# Computed mutations of an 82-residue minibinder against a D-2-hydroxyacid dehydrogenase

A tryptophan stands one place from the end of the target chain, on an exposed strand, and it is the only large aromatic residue in the site described here. The target is a D-2-hydroxyacid dehydrogenase from Myxococcota, of which the sequence shown may be a single domain. Enzymes of this family interconvert 2-hydroxy acids and 2-keto acids.

Target sequence: MRILVIARSRDPHRQAEALRAGLGLTLRGATVEVVVDEPLLTPLAVRSAETLRAFGHIVGAAELAAALERADVVEVWT

Starting binder: RIFAIFIIQPDPPYGPIIHVIKTDLSAEELIEKYGAETLEEALALAAEERGIDYGYEAFLVEFEDAEELAEYIEELAEELRQ

Modelled complex:
């Protein structure tokens, strides 16, 4: 199952929490893609993104429509 | 054609979350899939499959393509931030 996490909140805490949610989904065996607005706003968000990438997941700014075409399920963290 | 189930949790511990489940199934097909009597019941069962038991609203929307879906998601997210 491919899960897209949209972490484009304007709030630094929400951005970091959405990225951590993506890590939680990874630990449950999901294939995860995270769409974020750059720059990453906190050291926690940076570390979470680095960890997701180390697991082979896509993290970054992406054309949303293309990401939506790949996903089965989407979680939007506003 | 893209159908999508939207499940909105307006008050999670960390703010609102929108869940979107893409499907090829129409309203009638979703009703049949879940053995439901109504679309509302079918959507509730879909939310339960996602572990969402309480504090949500659910609805089905049809889109022509992923671009329309993306635009709708952005508009909905903006409304929830207000």
């Amino acid at each position: 199952m491919r899960i897209l996490v949209i972490a484009r909140s304007r709030d630094p805490h929400r951005q970091a929490e959405a990225l951590r949610a993506g890590l939680g989904l990874t630990l449950r065996g999901a294939t995860v893609e995270v769409v974020v607005d750059e720059p990453l706003l906190t050291p926690l968000a940076v570390r979470s993104a680095e960890t997701l990438r180390a697991f082979g997941h896509i993290v970054g700014a992406a054309e949303l429509a293309a990401a939506l075409e790949r996903a089965d399920v989407v979680e939007v963290w506003t | 054609r893209i159908f999508a189930i939207f499940i909105i949790q307006p008050d999670p511990p960390y703010g609102p979350i929108i869940h979107v489940i893409k499907t090829d199934l129409s309203a009638e097909e979703l009703i049949e899939k879940y053995g439901a009597e109504t679309l509302e019941e079918a959507l509730a069962l879909a939310a339960e499959e996602r572990g969402i038991d309480y504090g949500y609203e659910a609805f089905l929307v049809e889109f022509e393509d992923a671009e329309e879906l993306a635009e709708y998601i952005e508009e909905l997210a903006e409304e929830l931030r207000q």

The tryptophan is Trp77 of the target. Its strand, from Val73 to Thr78, lies beside a helix whose far end carries Leu64, Ala65, Leu68, Glu69 and Arg70. Around these lie a second helix with His13, Arg14 and Glu17, and loops bearing Arg8, Arg10, Asp11 and Asp37. The site therefore mixes a greasy strand and helix face with a basic rim.

In the starting model, the binder's second strand runs along the target strand. Ile18 and Val20 pair with the target's Val76 and Val74, backbone to backbone, and Ile17 rests on Trp77. Lys22 reaches the backbone of Leu68, Glu69 and Ala71 with its side chain. The binder's third helix covers the target's Leu64 and Leu68, and its Glu74 forms a salt bridge with Arg8.

Every structure here is a computer prediction, and every outcome is a score computed at the modelled interface; nothing has been measured. Each candidate is compared with the running best, which is at first the starting design.

## 1. Tyrosine 14 to glutamate, alanine 77 to serine

The first candidate carries two mutations, tyrosine 14 to glutamate in the loop before strand 2 and alanine 77 to serine late in helix 3. Predicted binding is essentially unchanged, and the running best stays as it is. Tyr14 bonds to the target's Arg14 through its backbone, and Glu14 does the same. Residue 77 grazes Val76 and Thr78 of the target before and after. The likely reason for the tie is that the contacts survive both changes.

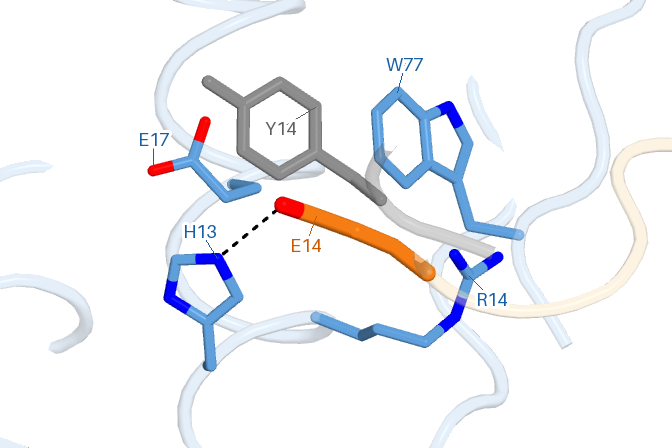
Close-up of tyrosine 14 to glutamate, with the old side chain in gray, the new one in orange and the target's His13, Arg14, Glu17 and Trp77 in blue. Throughout, dashed lines are the polar contacts of just the one model drawn; the discussion ignores those that don't recur across predictions.

## 2. Histidine 19 to valine

This candidate has a single mutation, histidine 19 to valine, in the middle of strand 2. Predicted binding is reduced, so the running best is kept. His19 makes only light contact with the target's Val74 and Glu75. Val19 touches the same two residues just as lightly and adds Val73. The contacts hardly differ, and they do not explain the loss.

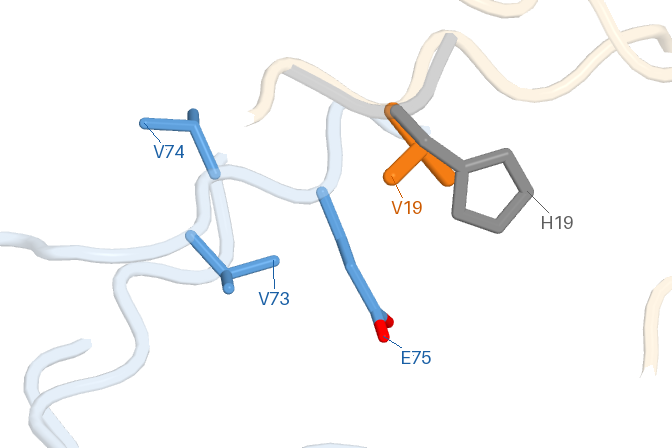
Close-up of histidine 19 to valine, with the target's Val73, Val74 and Glu75.

## 3. Isoleucine 17 to phenylalanine, isoleucine 73 to valine

Here isoleucine 17 in strand 2 becomes phenylalanine, and isoleucine 73 in helix 3 becomes valine. The pair gives reduced predicted binding and is not carried forward. Ile17 lies against the target's Trp77, whereas Phe17 leaves it for Arg14 and gains a backbone pairing with Val76. Ile73 rests on Leu68 and Val76, while the shorter valine only brushes Ile6 and Val76. Neighbouring Pro16 moves onto Glu75 and Trp77 and loses its backbone bond to Arg14. Lost hydrophobic contact at both positions may contribute, but the two mutations cannot be separated.

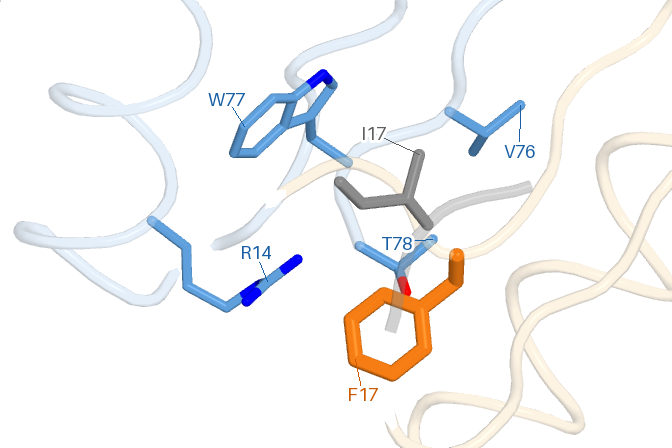
Close-up of isoleucine 17 to phenylalanine, with the target's Arg14, Val76, Trp77 and Thr78.

## 4. Serine 26 to aspartate, alanine 66 to glycine

The next candidate combines serine 26 to aspartate, in a loop, with alanine 66 to glycine, in helix 3. Predicted binding is improved, and this design becomes the running best. Residue 26 has no steady contact with the target in either form. Ala66 sits against the target's Glu69, and Gly66, with no side chain beyond hydrogen, gives that contact up. Lys22 gains packing on Ala71. The contacts offer no clear reason for the gain, and the credit cannot be assigned to either mutation.

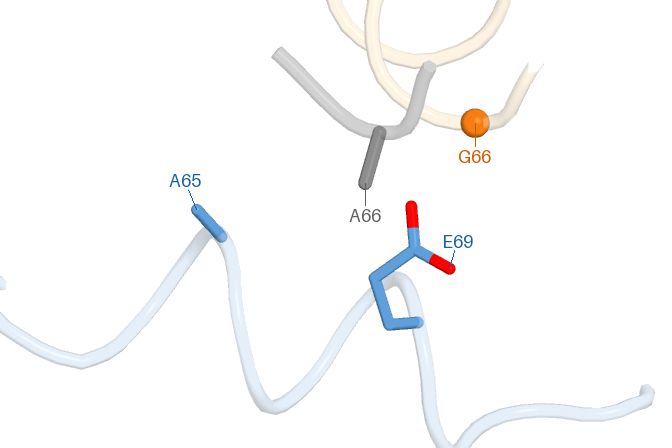
Close-up of alanine 66 to glycine, with the target's Ala65 and Glu69.

## 5. Proline 16 to alanine

Proline 16, near the start of strand 2, is mutated to alanine on its own. The result is reduced predicted binding, and the running best stands. Pro16 bonds through its backbone to the target's Arg14 and packs on Thr78. With alanine the whole pose shifts: residue 16 now pairs with Val76, and Ile18 pairs with Val74 instead of Val76. Ile17 loses Trp77. Proline is the more rigid residue, so it may help to hold the strand in its original register.

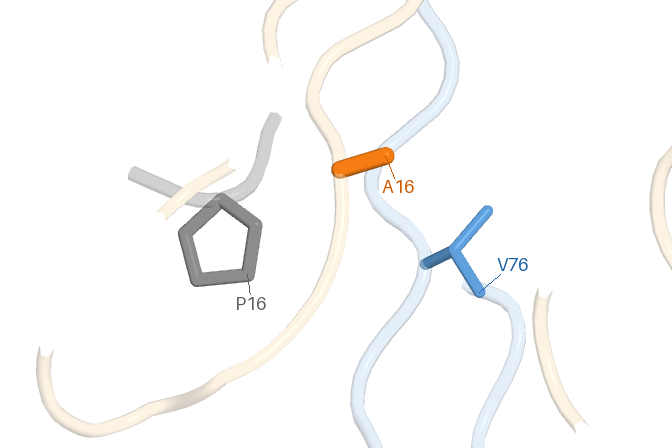
Close-up of proline 16 to alanine, with the old binder laid onto the new pose and the target's Val76 drawn.

## 6. Glycine 66 to histidine, leucine 80 to valine

Two helix 3 mutations come together here, glycine 66 to histidine and leucine 80 to valine. Predicted binding stays level with the running best, which is retained. Gly66 has no steady contact, whereas His66 packs on the target's Leu68 and Glu69. Residue 80 lightly touches Thr78 in both versions. Leu69, Ala70 and Ile73 also gain packing on the target helix. The added contacts bring no predicted benefit, and the contact list does not say why.

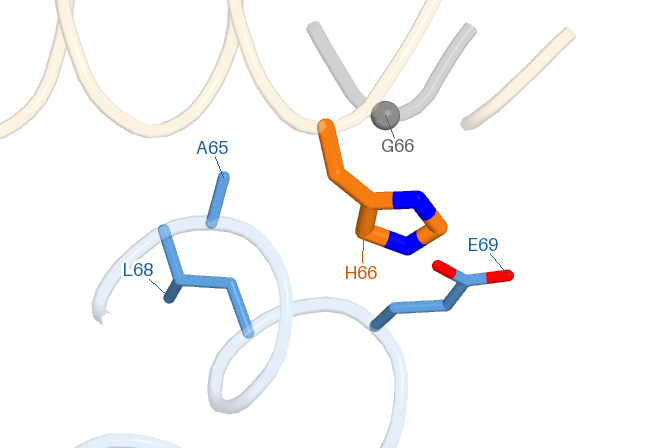
Close-up of glycine 66 to histidine, with the target's Ala65, Leu68 and Glu69.

## 7. Tyrosine 14 to glutamate

Tyrosine 14 to glutamate returns, this time alone and on a background that carries Asp26 and Gly66. Predicted binding is reduced, and the running best does not change. Tyr14 holds the target's Arg14 through a backbone bond. Glu14 loses that bond and lies against Trp77 instead, although Arg50 gains a salt bridge with Glu75 and Ile73 packs on Leu68. In the first candidate the backbone bond was kept and the prediction was level, so its loss here is a plausible reason for the weaker result.

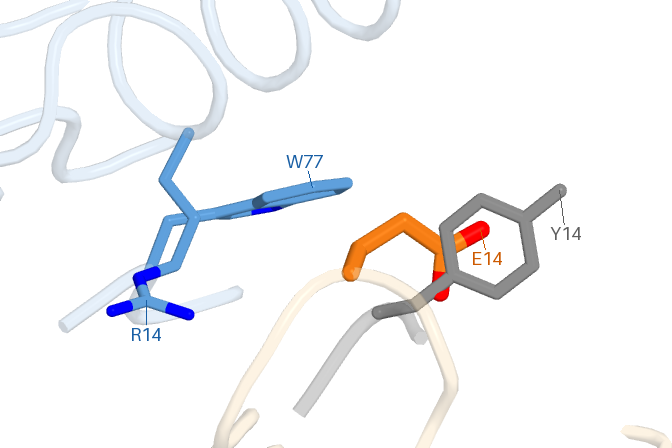
Close-up of tyrosine 14 to glutamate in the later background, with the target's Arg14 and Trp77.

## 8. Leucine 69 to phenylalanine

A single mutation in helix 3 turns leucine 69 into phenylalanine. Predicted binding is improved, and the candidate becomes the running best. In the preceding design Leu69 makes no steady contact with the target, while Phe69 packs on Leu68. The larger hydrophobic side chain probably covers this greasy patch better. As the mutation stands alone, the gain belongs to it.

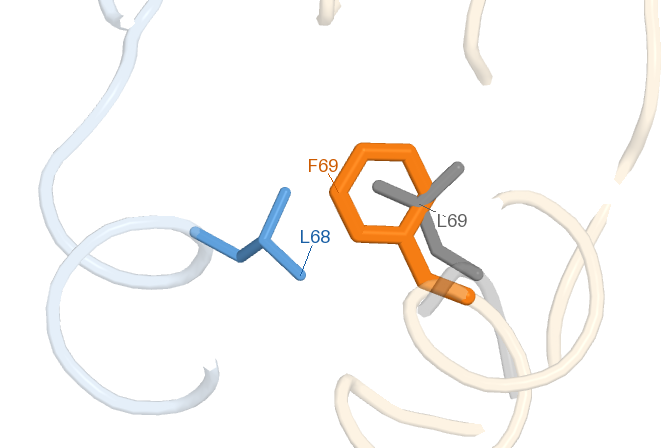
Close-up of leucine 69 to phenylalanine, with the target's Leu68.

## 9. Isoleucine 17 to leucine, isoleucine 21 to methionine

Two strand 2 residues change, isoleucine 17 to leucine and isoleucine 21 to methionine. Together they leave predicted binding reduced, and neither is kept. Ile17 packs on the target's Trp77; Leu17 does not, though its backbone pairs with Val76. Residue 21 stays at the margin, touching Asp72 and now Val73. Pro16 again trades its backbone bond to Arg14 for packing on Glu75 and Trp77. Losing the isoleucine's contact with the tryptophan may matter, but the second mutation clouds the reading.

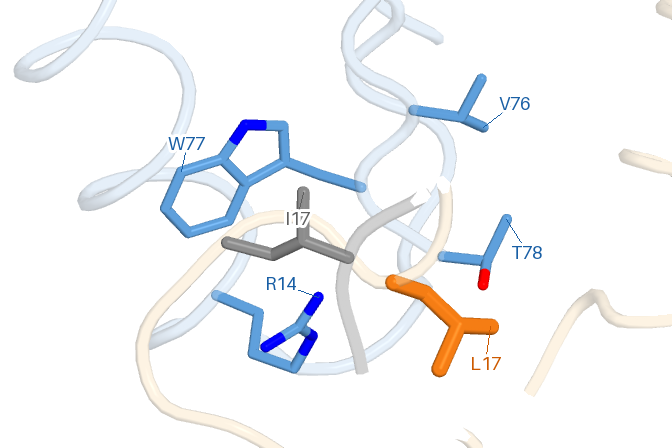
Close-up of isoleucine 17 to leucine, with the target's Arg14, Val76, Trp77 and Thr78.

## 10. Histidine 19 to arginine, arginine 50 to glutamine

Histidine 19 in strand 2 becomes arginine, and arginine 50 in helix 2 becomes glutamine. Predicted binding is reduced for the pair, so the running best holds. His19 packs on the target's Glu75, and Arg19 forms a salt bridge with it, as opposite charges allow. Gln50 loses the light contacts that Arg50 has with Met1 and Val73. Elsewhere, Ile17 comes away from Trp77 and Pro16 loses its backbone bond to Arg14. Those losses may outweigh the new salt bridge.

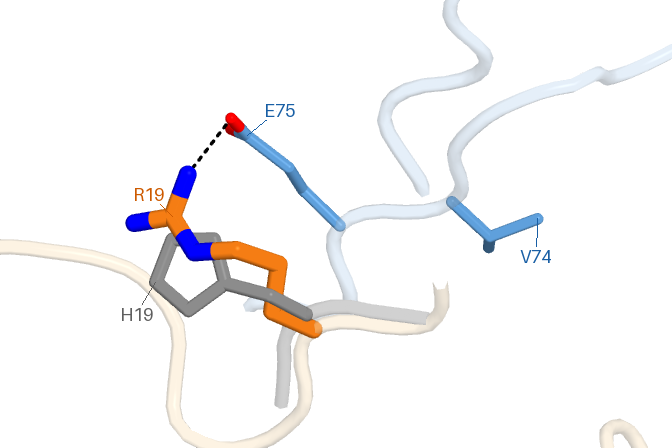
Close-up of histidine 19 to arginine, with the target's Val74 and Glu75.

## 11. Proline 16 to alanine, alanine 70 to methionine

Proline 16 to alanine appears again, now joined by alanine 70 to methionine in helix 3. Predicted binding is far lower, and the running best remains in place. Ala16 gives up the backbone bond to the target's Arg14 and bonds with Thr78. Met70 reaches Ile6, Arg8 and Leu64, where Ala70 only grazed Leu68. Yet Ile18 loses its packing on Val76, and Lys22 its packing on Ala71. The loss of proline's rigidity may again contribute, though the share due to methionine is unknown.

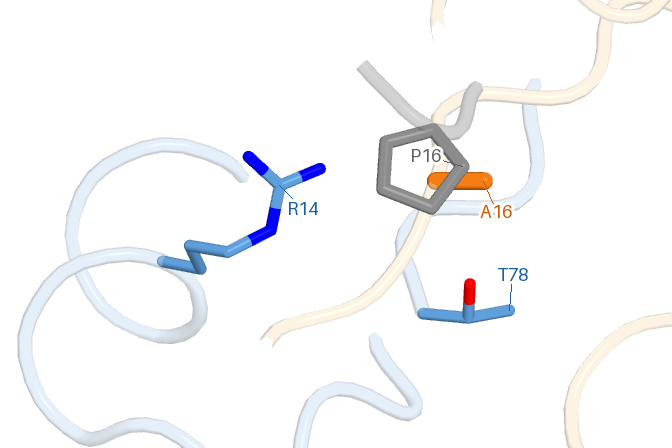
Close-up of proline 16 to alanine, with the target's Arg14 and Thr78.

## 12. Isoleucine 18 to leucine, histidine 19 to glutamate

Neighbours in strand 2 change together, isoleucine 18 to leucine and histidine 19 to glutamate. Predicted binding is reduced, and the mutations are not carried forward. Leu18 keeps both the pairing with the target's Val76 and the packing on it. Glu19 still packs on Glu75 but now sets two negative charges close together. Ile17 loses Trp77, and Val20 loses its packing on Val74. The clash of like charges is a reasonable partial explanation, although it cannot be the whole story of position 19, where valine and arginine also accompany losses.

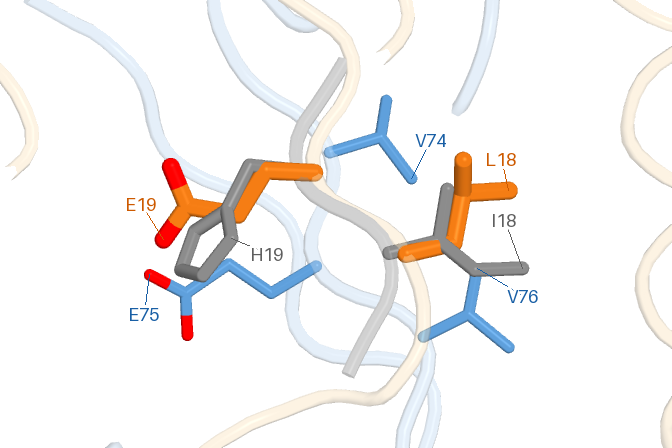
Close-up of isoleucine 18 to leucine and histidine 19 to glutamate, with the target's Val74, Glu75 and Val76.

## 13. Isoleucine 17 to valine, lysine 22 to isoleucine

This candidate pairs isoleucine 17 to valine with lysine 22 to isoleucine, both in strand 2. Predicted binding falls steeply, and the running best is unaffected. Val17 still packs on the target's Trp77. Ile22 keeps the backbone pairing with Asp72 and packs on Ala71 and Asp72, but the side-chain bonds of Lys22 to the backbone of Leu68, Glu69 and Ala71 are gone. A hydrocarbon side chain cannot make such bonds, which probably accounts for part of the drop.

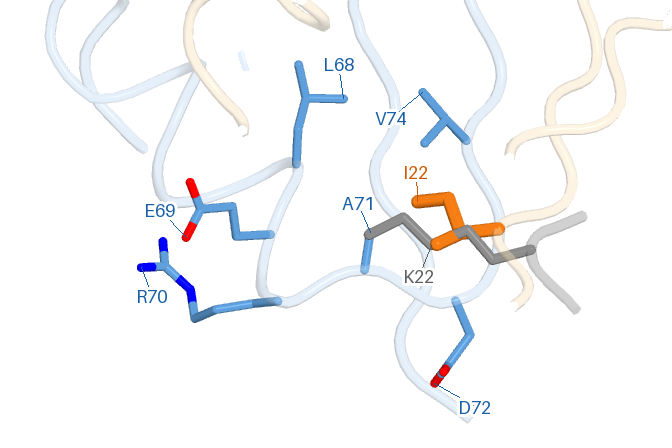
Close-up of lysine 22 to isoleucine, with the target's Leu68, Glu69, Arg70, Ala71, Asp72 and Val74.

## 14. Arginine 1 to glycine

Arginine 1, at the very start of the binder, is replaced by glycine. Predicted binding is again far lower, and the arginine is retained. Neither residue has a steady contact with the target. The visible change is at Lys22, whose side chain loses its bonds to the backbone of Leu68, Glu69 and Ala71 while packing on Asp72. His19 gains a hydrogen bond to Glu75. The loss at Lys22 fits the poorer prediction, but the contacts do not show how residue 1 causes it.

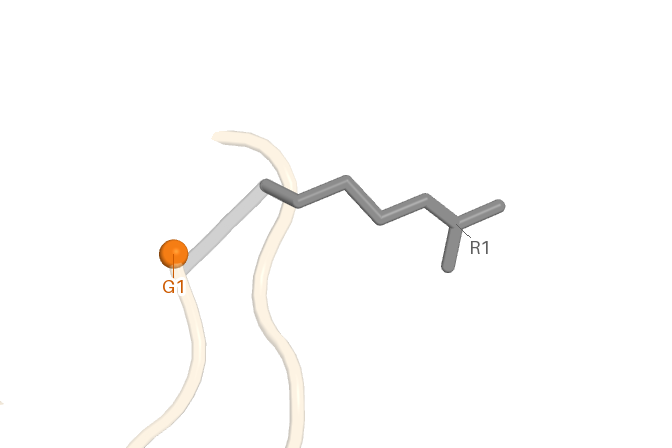
Close-up of arginine 1 to glycine, with the old binder laid onto the new pose and no target residue close enough to be drawn.

## 15. Glutamate 74 to alanine

Glutamate 74, in helix 3, becomes alanine. Predicted binding is reduced, and the glutamate stays. In the running best Glu74 lightly touches the target's Arg8 and Leu64; Ala74 touches only Arg8. Arg81 compensates in part, with a side-chain bond to the backbone of Arg8 and a salt bridge to Asp37, but it also brings its positive charge near that of Arg8. Removing a negative charge beside a basic residue is a likely cause of the loss.

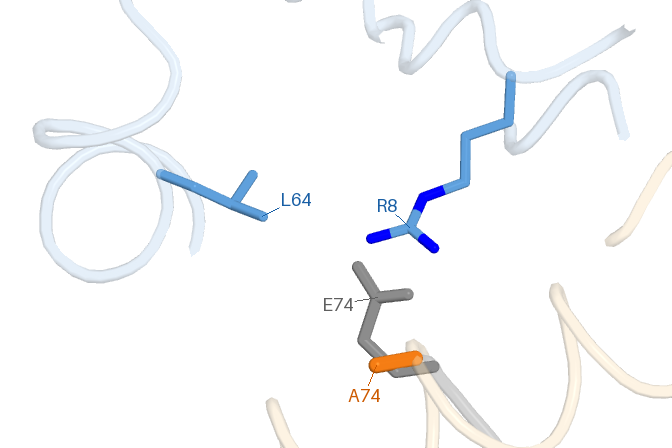
Close-up of glutamate 74 to alanine, with the target's Arg8 and Leu64.

## 16. Phenylalanine 3 to arginine, tyrosine 54 to aspartate

Phenylalanine 3 in strand 1 becomes arginine, and tyrosine 54 in a loop becomes aspartate. Predicted binding is improved, and the double mutant becomes the running best. None of the four side chains involved has a steady contact with the target. At the interface, Gly15 gains a backbone pairing with Thr78, Lys22 packs on Asp72, and the side chain of Arg81 bonds to the backbone of Arg8. Pro16 loses its backbone bond to Arg14. How such remote mutations produce these shifts is not evident, and their effects cannot be told apart.

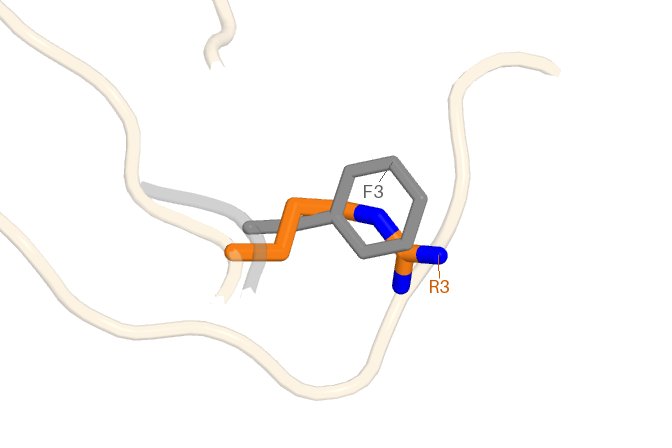
Close-up of phenylalanine 3 to arginine, with no target residue close enough to be drawn.

## 17. Tyrosine 14 to phenylalanine, phenylalanine 69 to methionine

Tyrosine 14 becomes phenylalanine and phenylalanine 69 becomes methionine. Predicted binding is about the same, so the running best is kept. Phe14 packs on the target's Asp11 and Arg14 just as Tyr14 does, and Met69 packs on Leu68 just as Phe69 does. Similar size and greasiness at both positions probably explain the tie, with the reservation that two opposing effects could cancel.

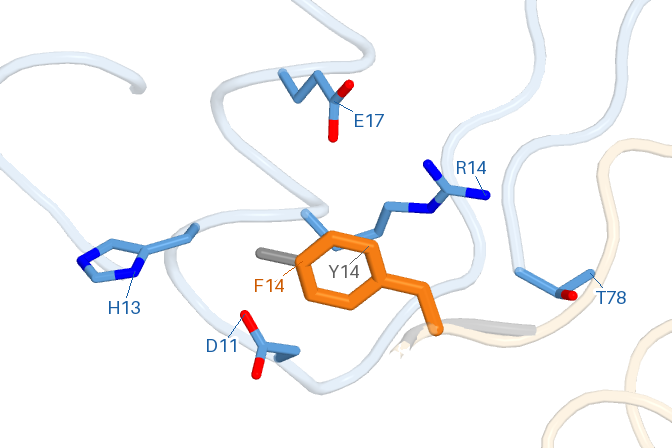
Close-up of tyrosine 14 to phenylalanine, with the target's Asp11, His13, Arg14, Glu17 and Thr78.

## 18. Lysine 22 to tyrosine

Lysine 22 is mutated alone, to tyrosine. Predicted binding is far lower, and the running best stands. Lys22 bonds through its side chain to the backbone of the target's Leu68, Glu69 and Ala71, and its own backbone pairs with Asp72. Tyr22 keeps only the bond to Leu68, and the pairing is lost, although it packs on Ala71, Asp72 and Val74. The added aromatic contact does not seem to replace the lost polar ones.

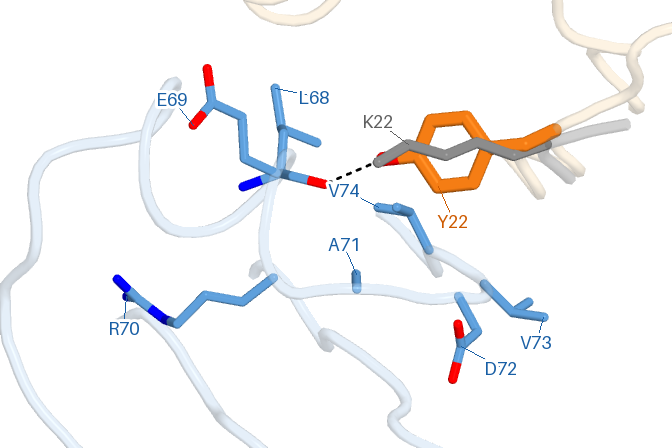
Close-up of lysine 22 to tyrosine, with the target's Leu68, Glu69, Arg70, Ala71, Asp72, Val73 and Val74.

## The best design and what the site favors

The overall best is the design from candidate 16. It differs from the start by Arg3, Asp26, Asp54, Gly66 and Phe69, and its predicted binding is far better than that of the start.

Final binder: RIRAIFIIQPDPPYGPIIHVIKTDLDAEELIEKYGAETLEEALALAAEERGIDDGYEAFLVEFEDGEEFAEYIEELAEELRQ

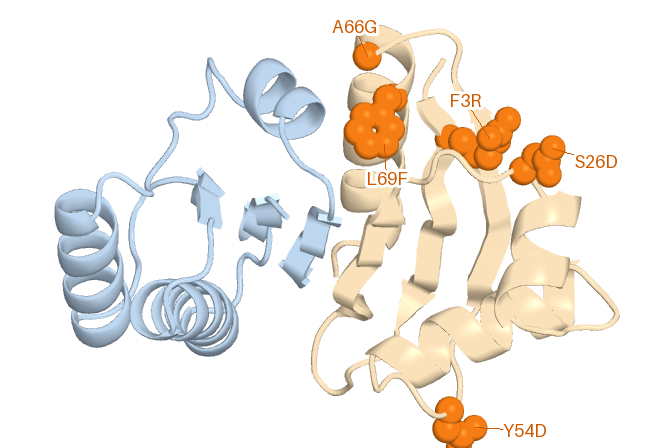
The whole final complex, with the target in pale blue, the binder in pale orange and the side chains that differ from the start as orange spheres.

The predictions favor a binder that extends the target's exposed strand and anchors both ends of it. Position 22 has the clearest demand: a long, positively charged side chain that can bond to the exposed backbone at the end of the target helix. Tyrosine alone and isoleucine in company both bring large predicted losses there.

Position 16 favors proline, since alanine does worse alone and in combination. Position 17 appears to suit isoleucine against Trp77; phenylalanine, leucine and valine all accompany losses, but never alone. Histidine is the best residue tried at position 19, for reasons the contacts leave open. At position 14 an aromatic residue looks safe, while glutamate is level in one background and worse in another.

On helix 3, position 69 calls for a large hydrophobic side chain over Leu68. Phenylalanine is better than leucine, and methionine may serve as well. Position 74 favors a negative charge near Arg8. Extra bulk at position 66 adds contact without a predicted gain.

The predictions advise against trading the polar reach of Lys22 for greasy or aromatic bulk, and against counting new contacts as gains in themselves. They also warn that residues away from the interface matter: losing Arg1 is costly, and two of the improved designs include mutations that touch nothing on the target. Whether any of these designs binds in reality remains to be tested.